# Fitting a minibinder to ribosomal protein L44e

The surface covered here combines a short helix, neighbouring strands and long loops, with tryptophans and isoleucines set among many arginines and lysines. It belongs to the 50S ribosomal protein L44e from Thermoprotei, and the binder is a 66-residue helical miniprotein. Every structure and effect below comes from prediction, not from experimental measurement.

Target sequence: MARKNCELCRNHRARWLVEIRDTKRGKKFKARICGICKWKLWPSPRKTKDLIIVRVITNVRGYRRRITQPHISKHGQRGR

Starting binder: SEEDDLMDLIEIVEYVLGISFDEAEEIARRVLRKILRYVRRNGLSVSSIPYEEILDFIREVLRERA

In silico complex, binder last:
């Protein structure tokens, strides 16, 4: 039903396809996740986690919200 | 990319503060600028910043606006 939603939290739009290691089972699996879960599951030297991201495979395209264009700067005519 | 980092931060700010996308974008841009400055000065990468420190940056931005 919520195929566009994050497979871990189920509350936000998925924007990343990642590979995750389940450290307790020693197995890896792929998941579509939101930006919040991506940052929460990112490897941390201070904390071991049951699930950690081992790589980001791709950005999940197809959802864009309008964002405000940054001011033109010395870096060129436009940002990305 | 920087745009992708910004989108992640907007989602985090929306979630943490329970505010609109437009309000969250304003805060997230300031947070991202602080993060970029911090990582450049210390020879780090954005990906090295743990989620808990992102929350600290958000709180810092909120104090500056108050």
């Amino acid at each position: 039903m919520a195929r566009k939603n994050c497979e871990l939290c189920r509350n936000h739009r998925a924007r990343w396809l990642v590979e995750i290691r389940d450290t307790k089972r020693g197995k890896k699996f792929k998941a579509r996740i939101c930006g919040i879960c991506k940052w929460k599951l990112w490897p941390s030297p201070r904390k071991t986690k049951d699930l950690i991201i081992v790589r980001v495979i791709t950005n999940v395209r197809g959802y864009r919200r309008r964002i405000t264009q940054p001011h033109i700067s010395k870096h060129g005519q436009r940002g990305r | 990319s920087e745009e992708d980092d910004l989108m992640d931060l907007i989602e985090i700010v929306e979630y943490v503060l329970g505010i609109s996308f437009d309000e969250a974008e304003e805060i997230a841009r300031r947070v991202l600028r602080k993060i970029l400055r911090y990582v450049r000065r210390n020879g780090l990468s954005v990906s090295s910043i743990p989620y808990e420190e992102i929350l600290d940056f958000i709180r810092e931005v909120l104090r500056e606006r108050a």

All mutations are in the binder. Each variant is built from and compared with the parent, the best design so far.

## Helix 1 and the target's short helix

Binder Tyr15 rests against target His12 and Ile36. Should we worry that Y15S will harm binding?

Result: No, it should enhance it, and this variant becomes the parent. Serine only grazes those residues, and binder Asp8 loses a hydrogen bond to target Trp39. However, binder Ile49 gains a backbone hydrogen bond to Trp39, and binder Glu52 and Glu53 pair with target Lys47 and Arg46. Removing the ring may let the binder settle differently.

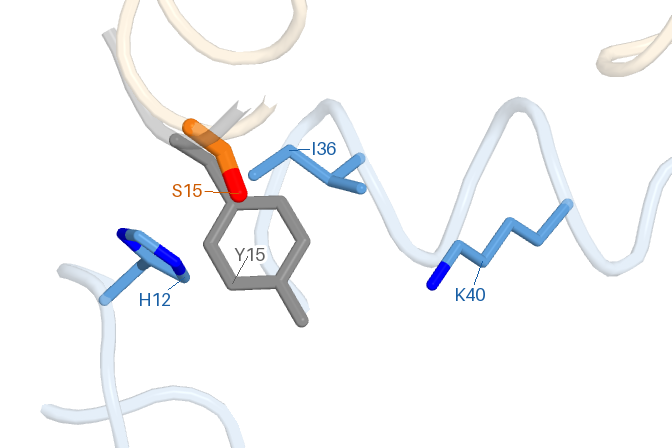
Y15S beside target His12, Ile36 and Lys40, with the old side chain gray, the new one orange and target residues blue. In every panel, a dashed line is a polar contact in that particular model; only those that persist from model to model count as bonds in the text.

Binder Glu11 forms a salt bridge with target Arg15, hydrogen-bonds to the Gly35 backbone and touches Ile36, while binder Pro50 skims target Trp39 and Ser44. Would E11P + P50S be a step backward?

Result: Yes, predicted binding worsens sharply, and no reliable placement emerges. Proline removes the charge and probably distorts helix 1, though the two mutations cannot be separated.

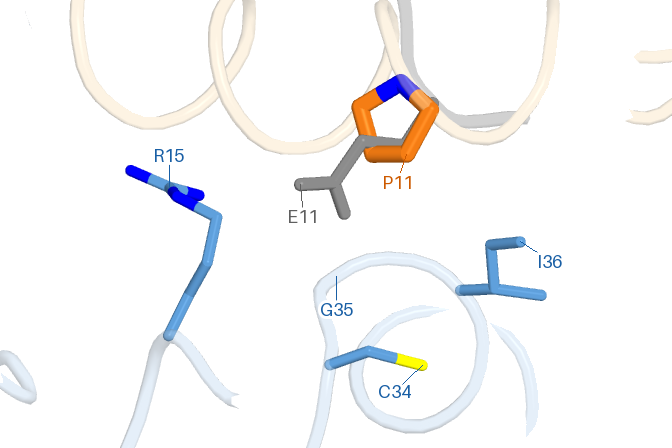
E11P near target Arg15, Cys34, Gly35 and Ile36.

Assume E11I replaces that same glutamate, the partner of target Arg15 and Gly35. Is binding predicted to drop?

Result: Yes, it is predicted to drop. Isoleucine still touches target Ile36, which binder Tyr51 now reaches too, but nonpolar contact apparently cannot replace the salt bridge and hydrogen bond.

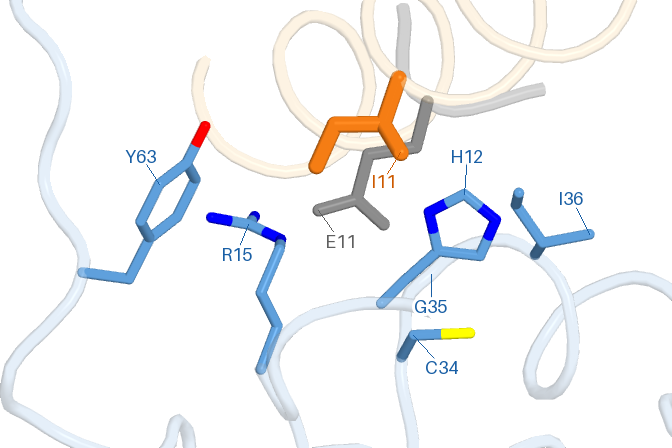
E11I near target Arg15, Gly35 and Ile36.

What does E11R, which reverses the charge facing target Arg15, do to the strength of the complex?

Result: It greatly weakens the modelled complex, leaving the binder's position uncertain. Repulsion between the two arginines is a likely cause.

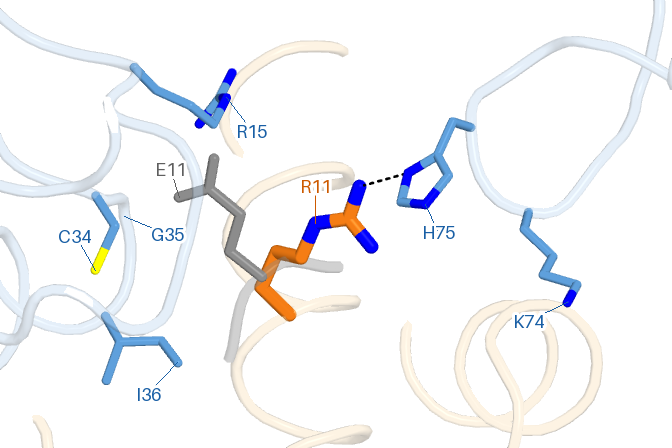
E11R near target Arg15, Gly35 and Ile36.

## Helix 2 and the loop into helix 3

Binder Arg29 hydrogen-bonds to the backbone of target Thr68. Would ordering R29L give a better binder?

Result: No, an equivalent one is expected, so the parent stays. Leucine leans on target Gln69 instead, suggesting that the hydrogen bond is replaceable.

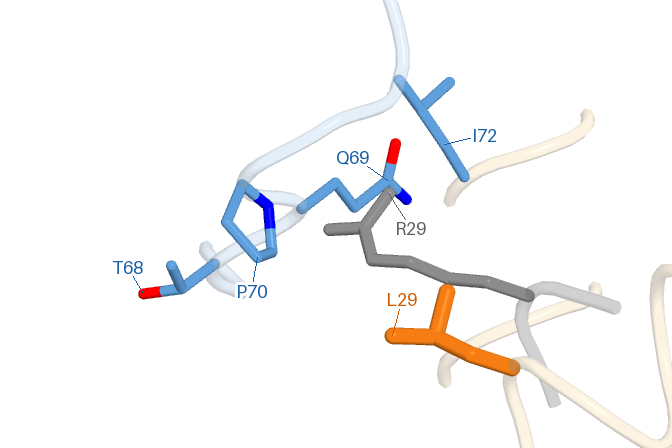
R29L beside target Thr68, Gln69 and Pro70.

Binder Ile49 makes a backbone hydrogen bond to target Trp39, and binder Tyr51 lies against target Lys40. Is there reason to fear I49V + Y51W?

Result: Yes, binding is predicted to worsen. Valine keeps the backbone bond, and tryptophan touches target Ile36 as well as Lys40. These contacts do not explain the decline.

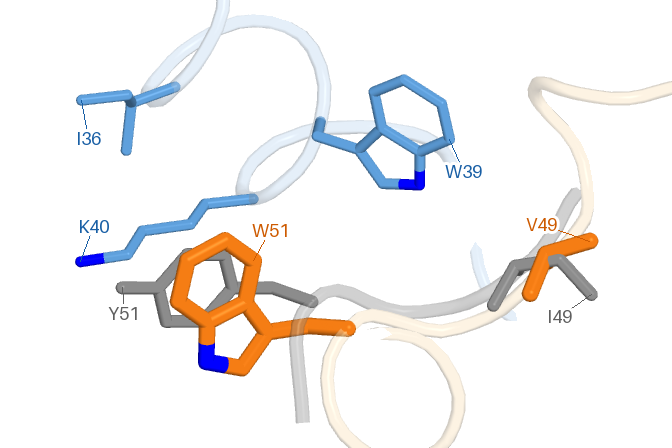
I49V + Y51W around target Ile36, Trp39 and Lys40.

Binder Asp8 forms salt bridges with target Arg15 and Lys38, hydrogen-bonds to Trp16 and touches Gly35 and Trp39. Binder Ser48 brushes target Trp42, and binder Glu53 pairs with target Arg46. Would D8K + S48I + E53S set the design back?

Result: Yes, predicted binding falls steeply, with no trustworthy arrangement of the chains. Losing two acids and adding a lysine probably suits this positive surface poorly, but no single mutation is isolated.

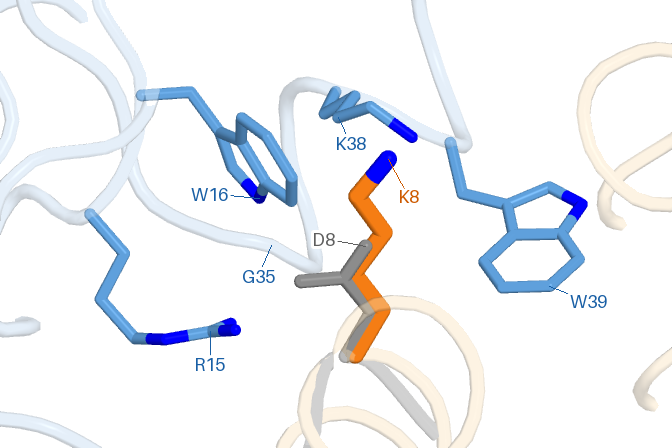
D8K near target Arg15, Trp16 and Lys38, with the variant laid onto the parent's pose.

Binder Val46 sits on target Trp39, while binder Pro50 has only glancing contact with Trp39 and Ser44. With V46L + P50E, is binding predicted to drop?

Result: No, it is predicted to rise, and both mutations are carried forward. Leucine stays on Trp39, while glutamate hydrogen-bonds to target Ser44 and forms a salt bridge with Lys49. The polar contacts may help, though either mutation could be responsible.

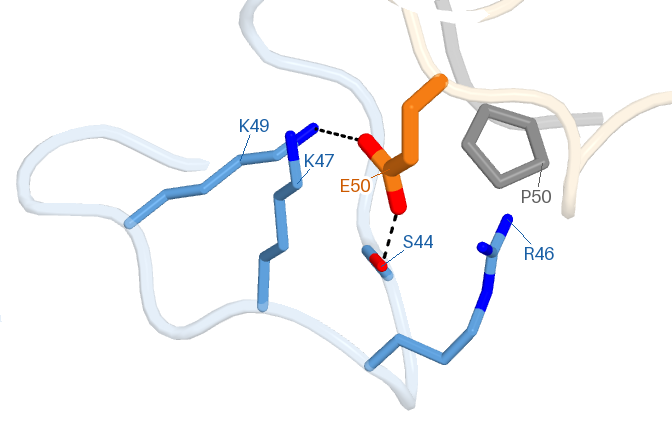
P50E among target Ser44, Arg46, Lys47 and Lys49.

Binder Phe21 now lies against target Arg66. How does F21Y affect the strength of the complex?

Result: Nothing notable changes in the prediction, and the parent stays. Tyrosine hydrogen-bonds to the Arg66 backbone and binder Met7 reaches target Arg65, but binder Leu46 leaves target Trp39. Gains and losses may cancel.

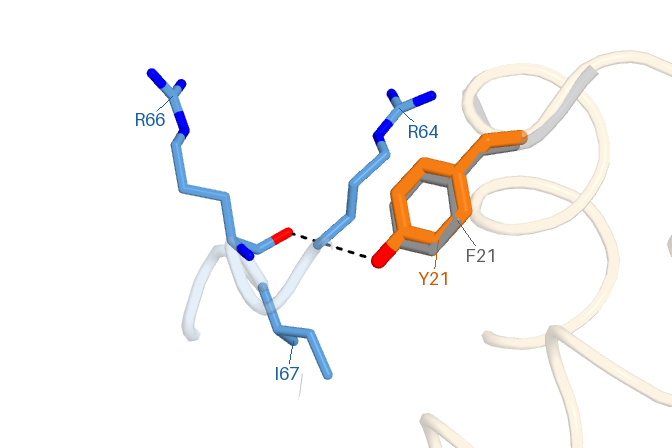
F21Y near target Arg64, Arg66 and Ile67, with the old binder laid onto the new pose.

## Around the target's Arg15 and Trp39

Binder Met7 touches target Arg15 and Ile67, binder Tyr51 touches target Lys40, and binder Glu53 pairs with target Arg46. Would M7I + Y51F + E53R be a better binder to order?

Result: No, a much worse one is predicted. Isoleucine adds contact with target Arg65 and phenylalanine with Ile36, but arginine finds no lasting partner. Binder Glu52 also loses its salt bridge to target Lys47. Disrupted charge pairing along helix 3 is one plausible cause.

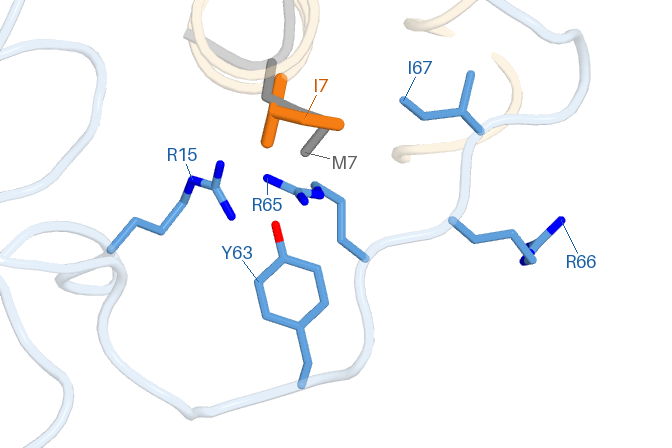
M7I near target Arg15, Arg65 and Ile67.

Should we worry about D8K alone, at the aspartate that bridges target Arg15 and Lys38?

Result: Yes, binding is predicted to worsen drastically, and the binder cannot be placed with confidence. Lysine probably repels both former partners, which could suffice to explain the earlier variant containing D8K.

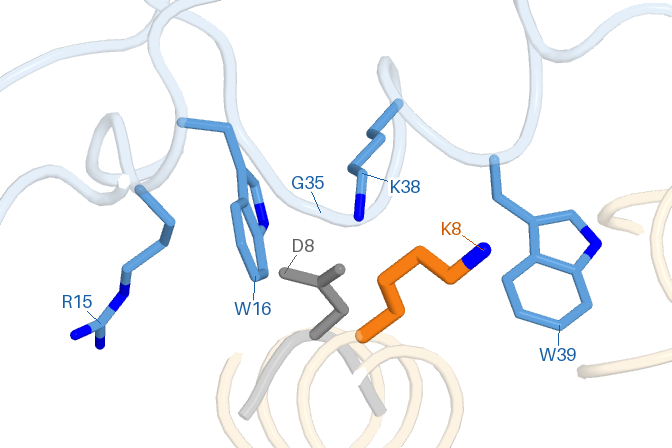
D8K near target Arg15, Trp16, Lys38 and Trp39.

Binder Met7 touches target Arg15 and Ile67, binder Asp8 holds its two salt bridges, and binder Ser15 grazes target His12 and Ile36. Would M7T + D8T + S15N be a step backward?

Result: No, in the prediction it is more like standing still, and the parent stays. The binder shifts: its Thr7 meets target Trp16, its Thr8 hydrogen-bonds to target Lys38, and its Asn15 touches target His12. Binder Glu11 trades its salt bridge for a hydrogen bond to target Trp16. These substitute contacts may make the loss of aspartate tolerable.

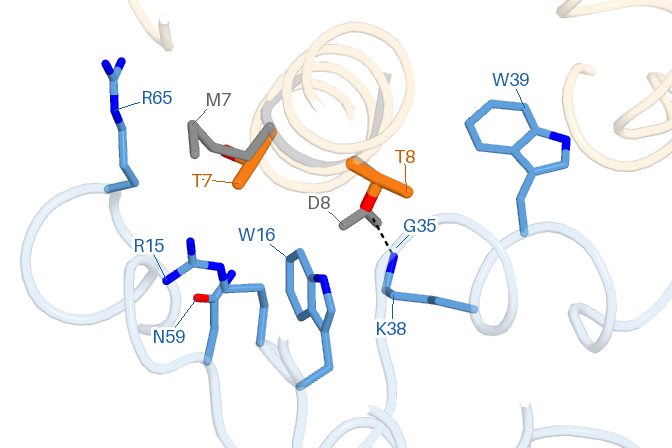
M7T + D8T near target Arg15, Trp16, Lys38 and Trp39.

## The target's loops

Binder Phe21 touches target Arg66, binder Arg30 has no persistent partner, and binder Glu50 engages target Ser44 and Lys49. Assume F21Y + R30E + E50L is introduced. Is binding predicted to fall?

Result: No, it is predicted to rise, making this the new parent. Tyrosine lies against target Arg65, leucine lies against Lys47, and binder Asp4 gains a salt bridge with target Arg64. Binder Glu30 makes no steady contact but may improve overall charge complementarity. F21Y alone changes little, so the gain probably involves the other mutations.

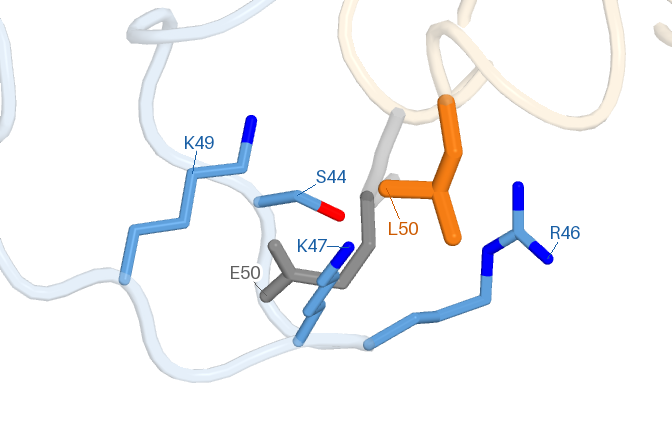
E50L among target Ser44, Arg46, Lys47 and Lys49.

Binder Met7 contacts target Arg65 and Ile67, binder Ile12 contacts target Ile36 and Trp39, and binder Ser47 skims target Trp42, Pro43 and Arg78. What does M7Q + I12M + S47I do to the complex?

Result: It weakens the predicted complex severely. Glutamine touches target Arg15, Tyr63 and Arg65, methionine keeps both partners, and isoleucine rests on Trp42. Yet two hydrogen bonds vanish, from binder Glu11 to target Gly35 and from binder Ile49 to target Trp39. The added packing may come at the cost of a close fit on the target's helix.

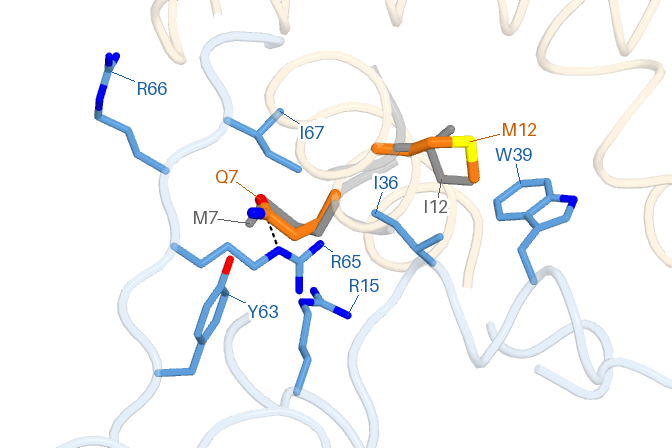
M7Q + I12M near target Arg15, Ile36, Trp39 and Arg65.

Binder Leu46 touches target Trp39, Gln77 and Arg78, with a backbone hydrogen bond to Arg78. Would ordering L46V give a better binder?

Result: No, an equivalent one is expected, and leucine stays. Valine retains only Trp39, and binder Asp4 loses its salt bridge to target Arg64, so these outlying contacts seem to contribute little.

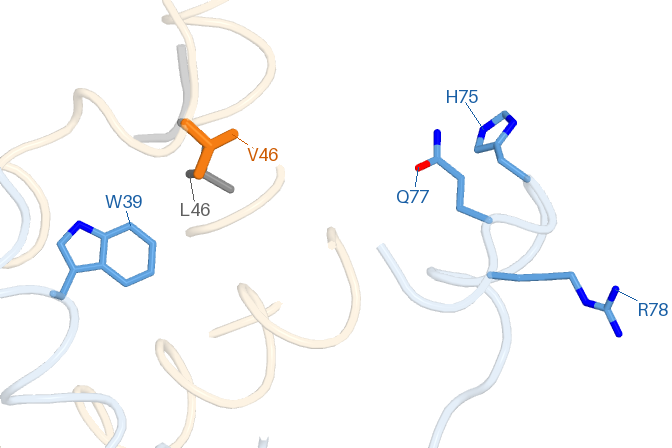
L46V beside target Trp39, Gln77 and Arg78.

## The binder's acids and their partners

Binder Asp8 pairs with target Arg15 and Lys38, binder Glu11 with target Arg15, and binder Glu52 with target Lys47. Is D8T + E11I + E52R cause for concern?

Result: Yes, predicted binding is far worse. The binder shifts, with threonine hydrogen-bonding to target Lys38, isoleucine touching Arg15 and Trp16, and arginine left without a stable partner. Removing three acids at once probably costs too much electrostatic attraction.

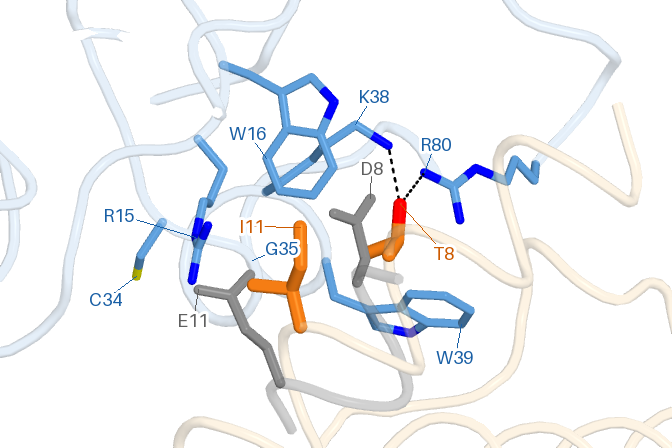
D8T + E11I near target Arg15, Trp16, Lys38 and Trp39.

Binder Glu11 still engages target Arg15, Gly35 and Ile36 in this parent. Would E11I alone be a step backward here?

Result: Yes, predicted binding worsens, though less than with all three mutations. Isoleucine keeps only Ile36. Binder Asp4 switches from target Arg64 to Arg15, which apparently does not make up for glutamate's lost bonds.

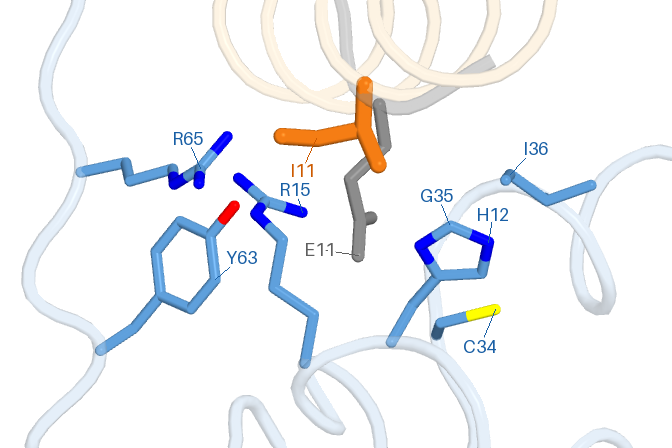
E11I near target Arg15, Gly35, Ile36 and Arg65.

## What this target wants

The best design carries Y15S + F21Y + R30E + V46L + P50L. It is predicted to bind far better than the start, with a confidently modelled interface.

Final binder: SEEDDLMDLIEIVESVLGISYDEAEEIAREVLRKILRYVRRNGLSLSSILYEEILDFIREVLRERA

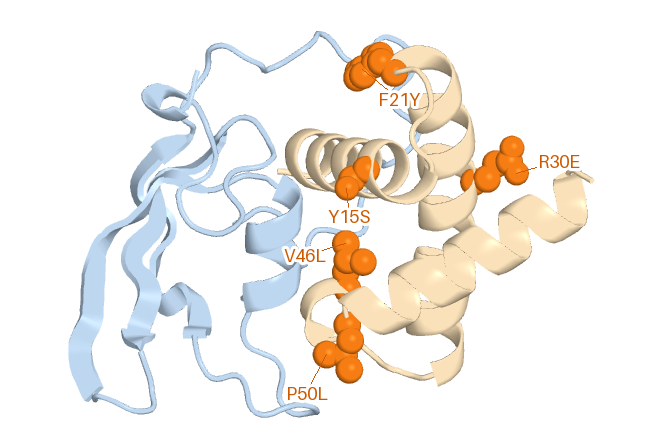
The final complex, with the target pale blue, the binder pale orange and side chains that differ from the start as orange spheres.

The predictions favor acids on helix 1 facing target Arg15 and Lys38. Binder position 11 prefers glutamate to isoleucine or arginine. Aspartate suits position 8, although threonine is tolerated in one shifted combination. Binder Glu52 and Glu53 supply further pairs with target Lys47 and Arg46, though neither is tested alone.

Nonpolar binder residues at 12, 46 and 54 cover target Trp39, with leucine or valine serving at 46, while binder Ile49 adds a backbone hydrogen bond and Tyr51 meets target Ile36 and Lys40. Small serine is favored over tyrosine at binder position 15. Position 21 accepts phenylalanine or tyrosine, position 29 arginine or leucine, and position 50 glutamate or leucine in the combinations tried.

Above all, the predictions argue against positive charges at binder positions 8 and 11, against removing several acids together, and against trading hydrogen bonds to the target's short helix for extra nonpolar contact.